A phenylalanine lies on a strand of the target, a DUF3168 domain-containing protein, with other aromatic rings beside it and loops around them. A 90-residue minibinder meets this site mainly through its second and third helices. Nothing here has been measured: the structures and all changes in binding are a model's predictions.

Target sequence: MQNAKDTFYTTLRDRLAAVNPARTIVVRGVTRPAVLVEENELPSDAVPVDAFRLRWVGLKADPNGAQPLVTMSCEIRYATDGNSGNGGMDRGRLLAGMDAELASAVSEHPRSAVKMSYSAAPPVAMGTNVFWGDVAFSAAATTGERLERVATVEVFCYQEAGEL

Starting binder: MKKSEVSKLFISGLKILVEKFENDPDEGIVAFEKFIIKFPKLHKYFSKEDAEFFELLMKAYSKYTQSGDKEEFVKEIISLIKEYIEEKER

Predicted starting complex, target first:
Amino acid sequence: MQNAKDTFYTTLRDRLAAVNPARTIVVRGVTRPAVLVEENELPSDAVPVDAFRLRWVGLKADPNGAQPLVTMSCEIRYATDGNSGNGGMDRGRLLAGMDAELASAVSEHPRSAVKMSYSAAPPVAMGTNVFWGDVAFSAAATTGERLERVATVEVFCYQEAGEL
Amino acid sequence: MKKSEVSKLFISGLKILVEKFENDPDEGIVAFEKFIIKFPKLHKYFSKEDAEFFELLMKAYSKYTQSGDKEEFVKEIISLIKEYIEEKER
């Protein structure tokens, strides 16, 4: 199922980068879109501010039918400290901006992508797609001066023969 | 929820999809995309026949997203759905 997770991440990252090309982060000296997968990145002693951080928190397989239908839950965490010149008083507006970017990327048609096998270089198309539902937004939470949100997307695909 | 109730919801949704596709291919595609995100949570309550048919629809959709051939997809999906509804209502 790692190929499905990587396919969704790559699609969401590229869509978010198109929505707001200026939202970037520097990782190990490289500037890239501010979209991270927790399991793939360094242990986070500090949550990146103004970045979307993905975490895969659940997987269910339903064997009904010819191929199992797999549902995966993706949590997407993000935060803002506000602008320094405004003492952080614009945090609600900045978080709402990130909400709008994420909603736009998730709802962009098609709500699917061709599942890619990353065991090849370059990656090759597999026989099925990855698709996903609407984004669900939790209530914002405060931690000191930081305003945070967790959004959730349900991601679905069929498990192909021999796929782990 | 009972499998008979899920089957009725599924068939009802399929009938609406055919109407949307026949009215406007683009409207049909949008409706189809909303339809497929609705049913994964109900998939465990599908009969094996309904589950296999849903999978067949998803394969047709996957082919469309790879080829970009909207006209072939719309023709195929209408034909598949109409045939299935006819079979289920005999």
């Amino acid at each position: 199922m790692q190929n499905a997770k990587d396919t969704f991440y790559t699609t969401l990252r590229d869509r978010l980068a198109a929505v707001n090309p200026a939202r970037t982060i520097v990782v190990r000296g490289v500037t890239r879109p501010a979209v991270l997968v927790e399991e793939n990145e360094l242990p986070s002693d500090a949550v990146p501010v103004d970045a979307f951080r993905l975490r895969w928190v659940g997987l269910k397989a339903d064997p009904n039918g010819a191929q199992p239908l797999v549902t995966m839950s993706c949590e997407i965490r993000y935060a803002t400290d506000g602008n320094s010149g405004n003492g952080g008083m614009d945090r609600g507006r900045l978080l709402a901006g990130m909400d709008a970017e994420l909603a736009s990327a998730v709802s962009e048609h098609p709500r699917s992508a061709v599942k890619m096998s990353y065991s090849a270089a370059p990656p090759v198309a597999m026989g099925t797609n990855v698709f996903w539902g609407d984004v669900a937004f939790s209530a914002a939470a405060t931690t000191g001066e930081r305003l945070e949100r967790v959004a959730t997307v349900e991601v679905f695909c069929y498990q192909e023969a021999g796929e782990l | 929820m009972k499998k008979s109730e899920v089957s009725k919801l599924f068939i009802s949704g399929l009938k609406i999809l055919v109407e949307k596709f026949e009215n406007d291919p683009d409207e049909g595609i949008v409706a189809f995309e909303k339809f497929i995100i609705k049913f994964p949570k109900l998939h465990k309550y599908f009969s094996k026949e309904d589950a296999e048919f849903f999978e067949l629809l998803m394969k047709a959709y996957s082919k469309y997203t790879q080829s970009g051939d909207k006209e072939e997809f719309v023709k195929e999906i209408i034909s598949l759905i109409k045939e299935y509804i006819e079979e289920k209502e005999r």

Each mutant is built on, and compared with, the running best, initially the starting binder. Residues belong to the binder unless identified as the target's.

What does A51Q/S62G, in helix 3, do to binding?

Prediction: It is expected to weaken binding. Q51 keeps alanine's contact with target N64 and adds a hydrogen bond to the backbone of target G65, but G62 nearly loses serine's contact with target N129. Backbone hydrogen bonds involving target N64 and A66 also disappear, which may outweigh the gain.

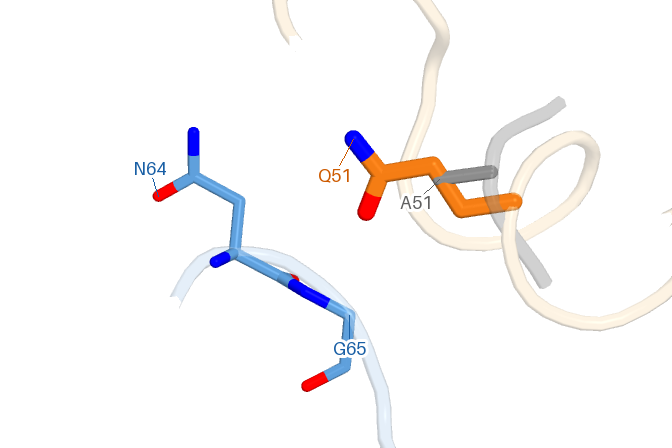
A51Q beside target N64 and G65, with the old side chain gray, the new one orange and target residues blue. Here and below, any dashes link polar atoms that lie close in one sampled model; the text goes by what most predictions agree on, which may be fewer bonds.

How does I37T/H43V, in helix 2, fare?

Prediction: This mutant scores below the running best. T37 rests on target G133, as isoleucine does. V43 retains target L69 and the backbone bond to target N64, but loses histidine's hydrogen bond to target D62 and its packing against target D62 and N64. Either replacement could be responsible.

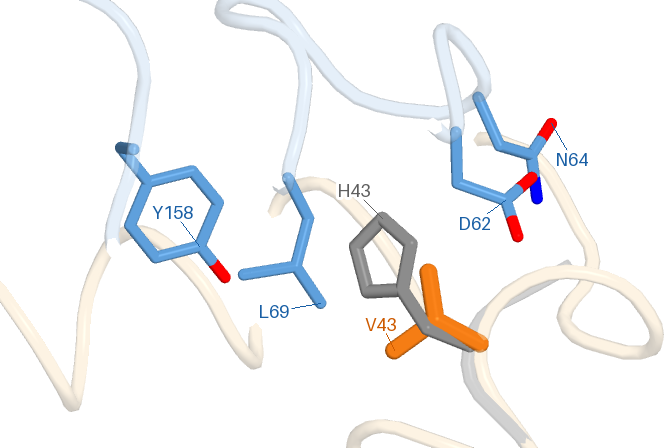
H43V with target D62, N64, L69 and Y158.

What follows from E33K/K44Y/E52D, spanning both helices?

Prediction: The mutant is expected to be a far weaker binder. In the running best, E33 hydrogen-bonds to target H109, K44 makes a backbone bond to target D62, and E52 lies against target G65. The mutant cannot be placed reliably on the target, so no new contacts explain the drop.

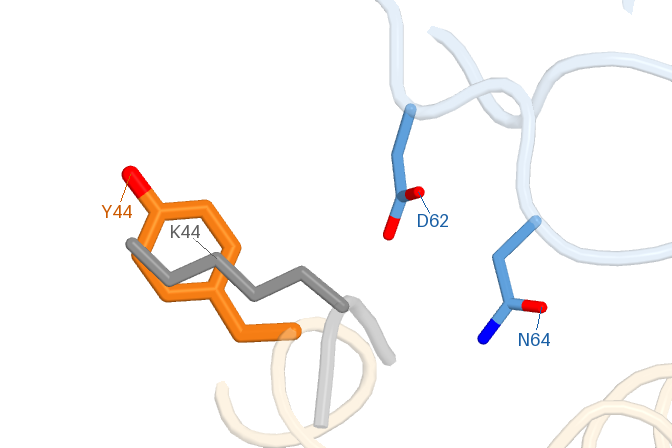
K44Y near target D62 and N64, with the mutant laid onto the earlier design's pose.

Where does K44S/K59R/S62N stand?

Prediction: It scores above the starting binder and becomes the running best. In helix 3, S62 only packs against target N129, whereas N62 hydrogen-bonds to it and to the backbone of target T128, and lies along target G127 and T128. Q66 gains a bond to the backbone of target M126. S44 keeps the backbone bond to target D62, and R59 finds no lasting partner. An amide suits exposed loop backbone, making N62 the likeliest contributor, though it is not tested alone.

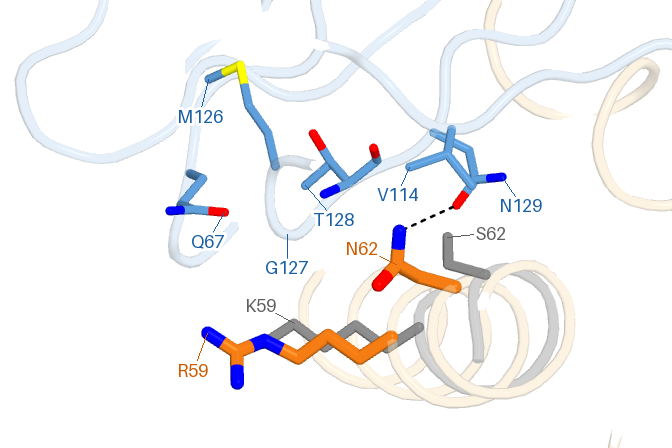
S62N and K59R with target Q67, V114 and M126 through N129.

What is the effect of S44R/M58Y?

Prediction: The pair is predicted to impair binding. Y58 keeps methionine's contacts with target F131 and Y158 and adds a bond to the backbone of target N129, but Y61 and N62 lose their bonds to target S112 and T128, respectively. R44 also brings a positive charge near target K60. Crowding and repulsion are both plausible causes.

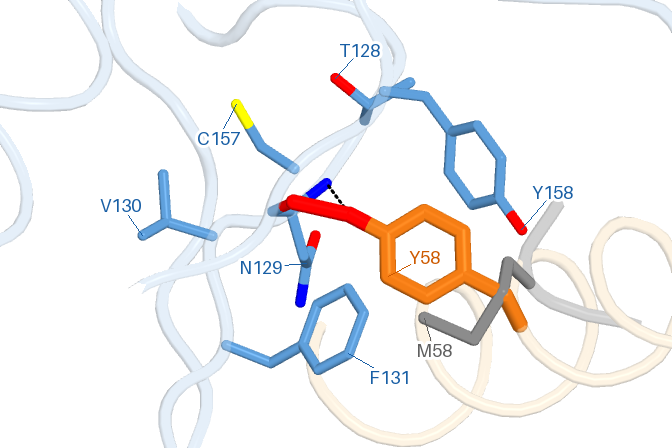
M58Y among target T128, N129, F131 and Y158.

How does E33N/T65I compare with the running best?

Prediction: It is predicted to bind more weakly. N33 still touches target H109 but lacks glutamate's hydrogen bond to it. I65 trades threonine's bond to target N129 for packing against target P110 and V114. The added nonpolar contact apparently fails to repay the lost polar ones.

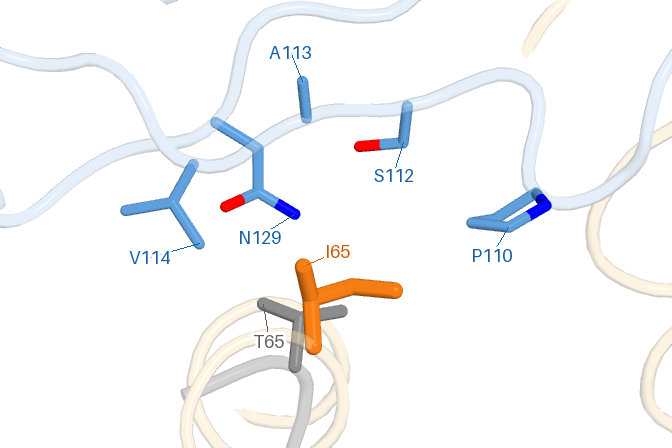
T65I with target P110, S112, V114 and N129.

Does P40I/H43L, in helix 2, change binding?

Prediction: The mutant scores about level with the running best and is not kept. I40 touches target L69 and F156, where proline touches target F131 and F156. L43 loses histidine's hydrogen bond to target D62, while K41 gains contact with target F156. Either that bond is dispensable or new packing offsets its loss.

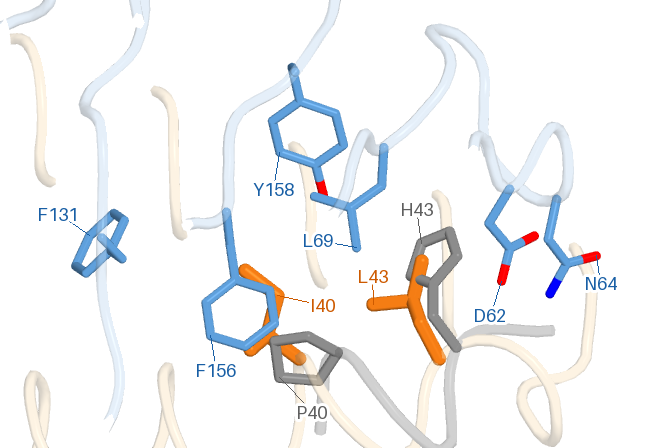
H43L and P40I with target D62, N64, L69, F131 and F156.

What happens with I36A/F54D?

Prediction: These replacements are predicted to weaken binding greatly. In helix 2, A36 hardly reaches target F131, against which isoleucine packs. In helix 3, F54 only grazes target Y158, and D54 hydrogen-bonds to it. A charge beside aromatic rings may be costly to bury, and removing two large nonpolar side chains may loosen the binder's own core.

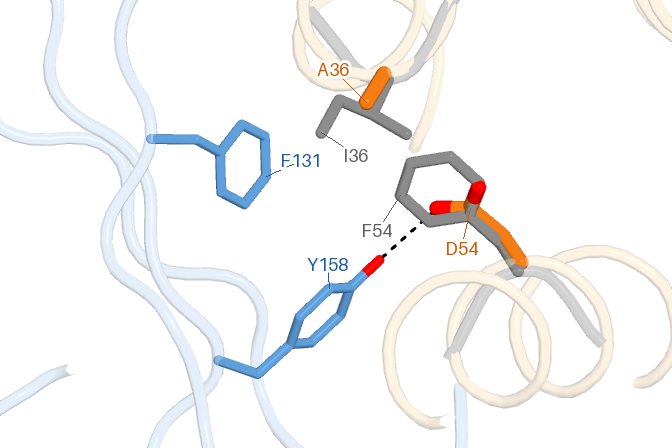
I36A and F54D beside target F131 and Y158.

And with I36V/E55L?

Prediction: This mutant is predicted to bind more tightly, and both replacements carry forward. V36 still packs against target F131. L55, in helix 3, gives up glutamate's bonds to the backbone of target A66 and Q67, but stays against target Q67 and Y158 and gains a backbone bond to the latter. Y61 also reaches target F131. Leucine probably suits this aromatic edge better than a carboxylate does.

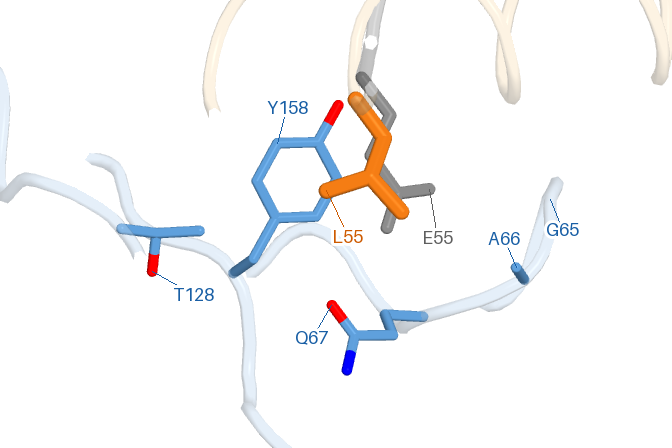
E55L with target G65, A66, Q67 and Y158.

How does P40F/T65S affect binding?

Prediction: It is predicted to strengthen binding, giving a new running best. Proline at this stage touches only target F156, whereas F40 lies against target L69, F131, F156 and Y158. S65 preserves threonine's hydrogen bond to target N129. The ring plausibly fills a hydrophobic patch, although its share of the gain is not isolated.

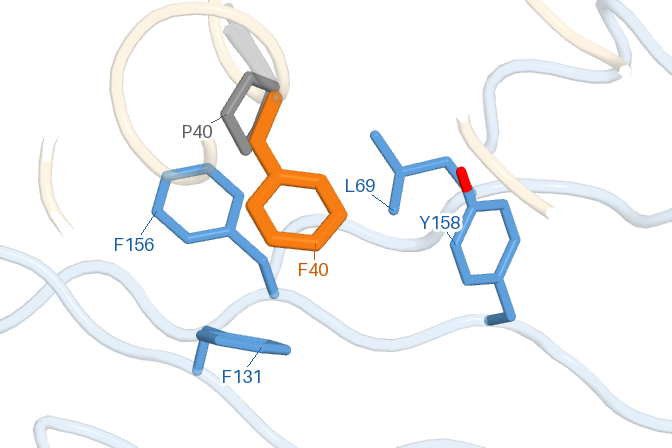
P40F among target L69, F131, F156 and Y158.

What does E52H/M58I do in helix 3?

Prediction: Binding is expected to stay much the same, and the running best stands. I58 keeps methionine's contacts with target F131 and Y158 and adds target T128, suggesting that another aliphatic side chain of similar size will serve. Position 52 only brushes the target as either glutamate or histidine.

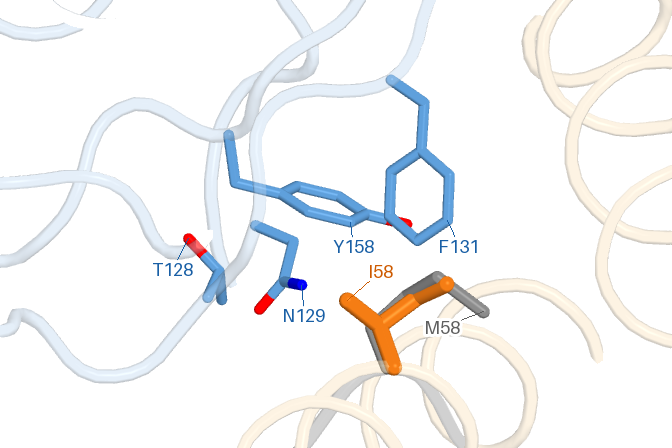
M58I with target T128, N129, F131 and Y158.

How do the neighboring replacements Y61V/N62T fare?

Prediction: They score about even with the running best and are not adopted. V61 keeps contact with target F131 but loses tyrosine's bond to target S112. T62 still hydrogen-bonds to target N129, and its backbone partners shift from target M126 and T128 to target G127 and N129. This stretch seems to accept more than one small polar partner.

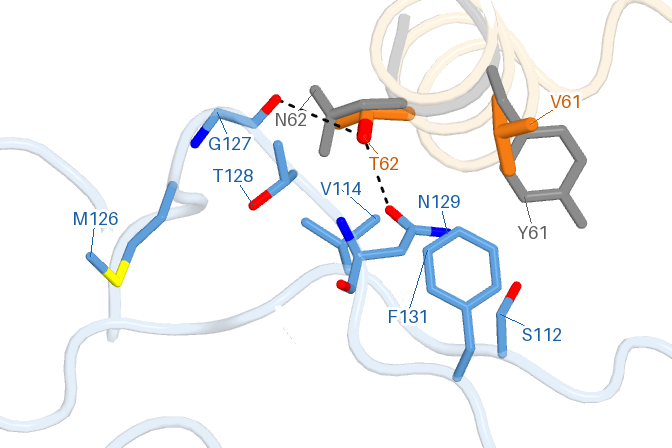
N62T and Y61V with target S112, M126 through N129, and F131.

What comes of F40S/K41R, in helix 2?

Prediction: Little change in binding is expected, so the running best remains. S40 retains only target F156 from the ring's contacts. R41 packs against that residue, as lysine does, and adds a salt bridge to target E154. The charge pair may compensate for lost packing, or F40 may matter less than its contacts suggest.

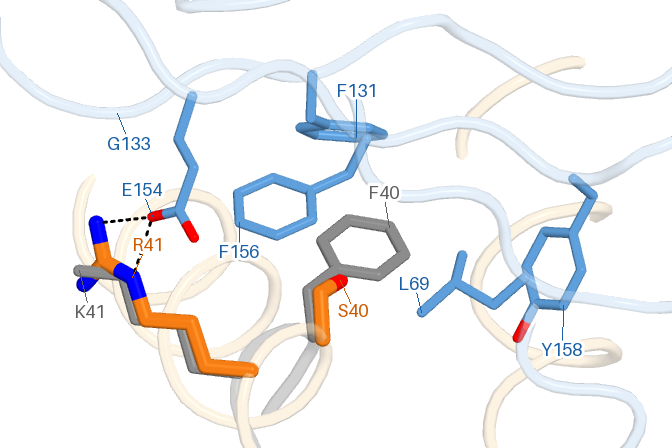
F40S and K41R with target L69, F131, E154, F156 and Y158.

Does E52D/R59G, in helix 3, make a difference?

Prediction: The mutant is predicted to bind about as tightly and is not carried forward. By now R59 hydrogen-bonds to target Q67 and G127 and forms a salt bridge with target E160, all of which glycine loses. D52 gains a bond to the backbone of target A66. That may compensate, or the arginine's contacts may be worth little in water.

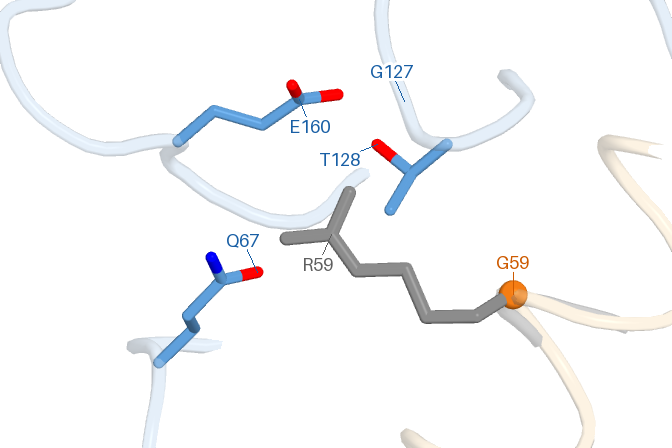
R59G with target Q67, G127, T128 and E160.

Where does E52L/M58W stand?

Prediction: It is expected to be a weaker binder. L52, like glutamate, scarcely meets the target. W58 extends methionine's contacts to target L69, F156 and C157, but F40 loses target F131 and Y158 and shifts toward target V70 and T71. The bulky ring seems to displace a neighbor, as tyrosine may also do here.

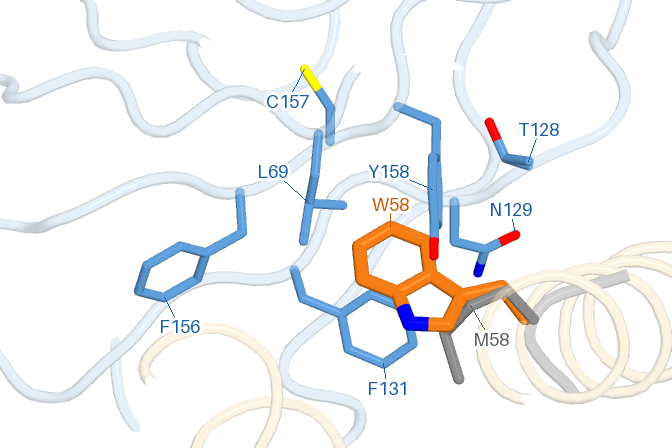
M58W among target L69, F131, F156, C157 and Y158.

The best design overall carries I36V/P40F/K44S/E55L/K59R/S62N/T65S. It is predicted to bind far more tightly than the starting binder, and its interface is modelled with confidence.

Final binder: MKKSEVSKLFISGLKILVEKFENDPDEGIVAFEKFVIKFFKLHSYFSKEDAEFFLLLMRAYNKYSQSGDKEEFVKEIISLIKEYIEEKER

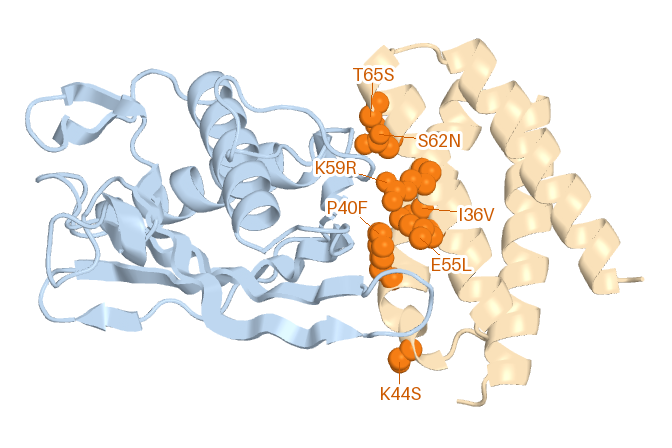
The whole final complex, with the target pale blue, the binder pale orange and side chains that differ from the start as orange spheres.

The predictions favor a nonpolar center with polar edges, though replacements always come in combination, so each position's role is inferred. V36, F40, L55 and M58 cover the patch formed by target L69, F131, F156 and Y158. Medium aliphatic side chains suit positions 36, 55 and 58, and phenylalanine suits 40, although serine there does about as well alongside R41.

At the edges, the predictions favor asparagine or threonine at 62 and a small hydroxyl side chain at 65, both bonding to target N129, with glutamate at 33 facing target H109. H43 and S44 hold target D62 and N64, partly through backbone bonds. Positions 52, 59 and 61 appear more forgiving. The changes to avoid, each seen within a mutant predicted to bind more weakly, are bulky aromatics at 58, alanine at 36 with aspartate at 54, threonine at 37 with valine at 43, arginine or tyrosine at 44, and side chains that give up polar contact at 33, 62 or 65.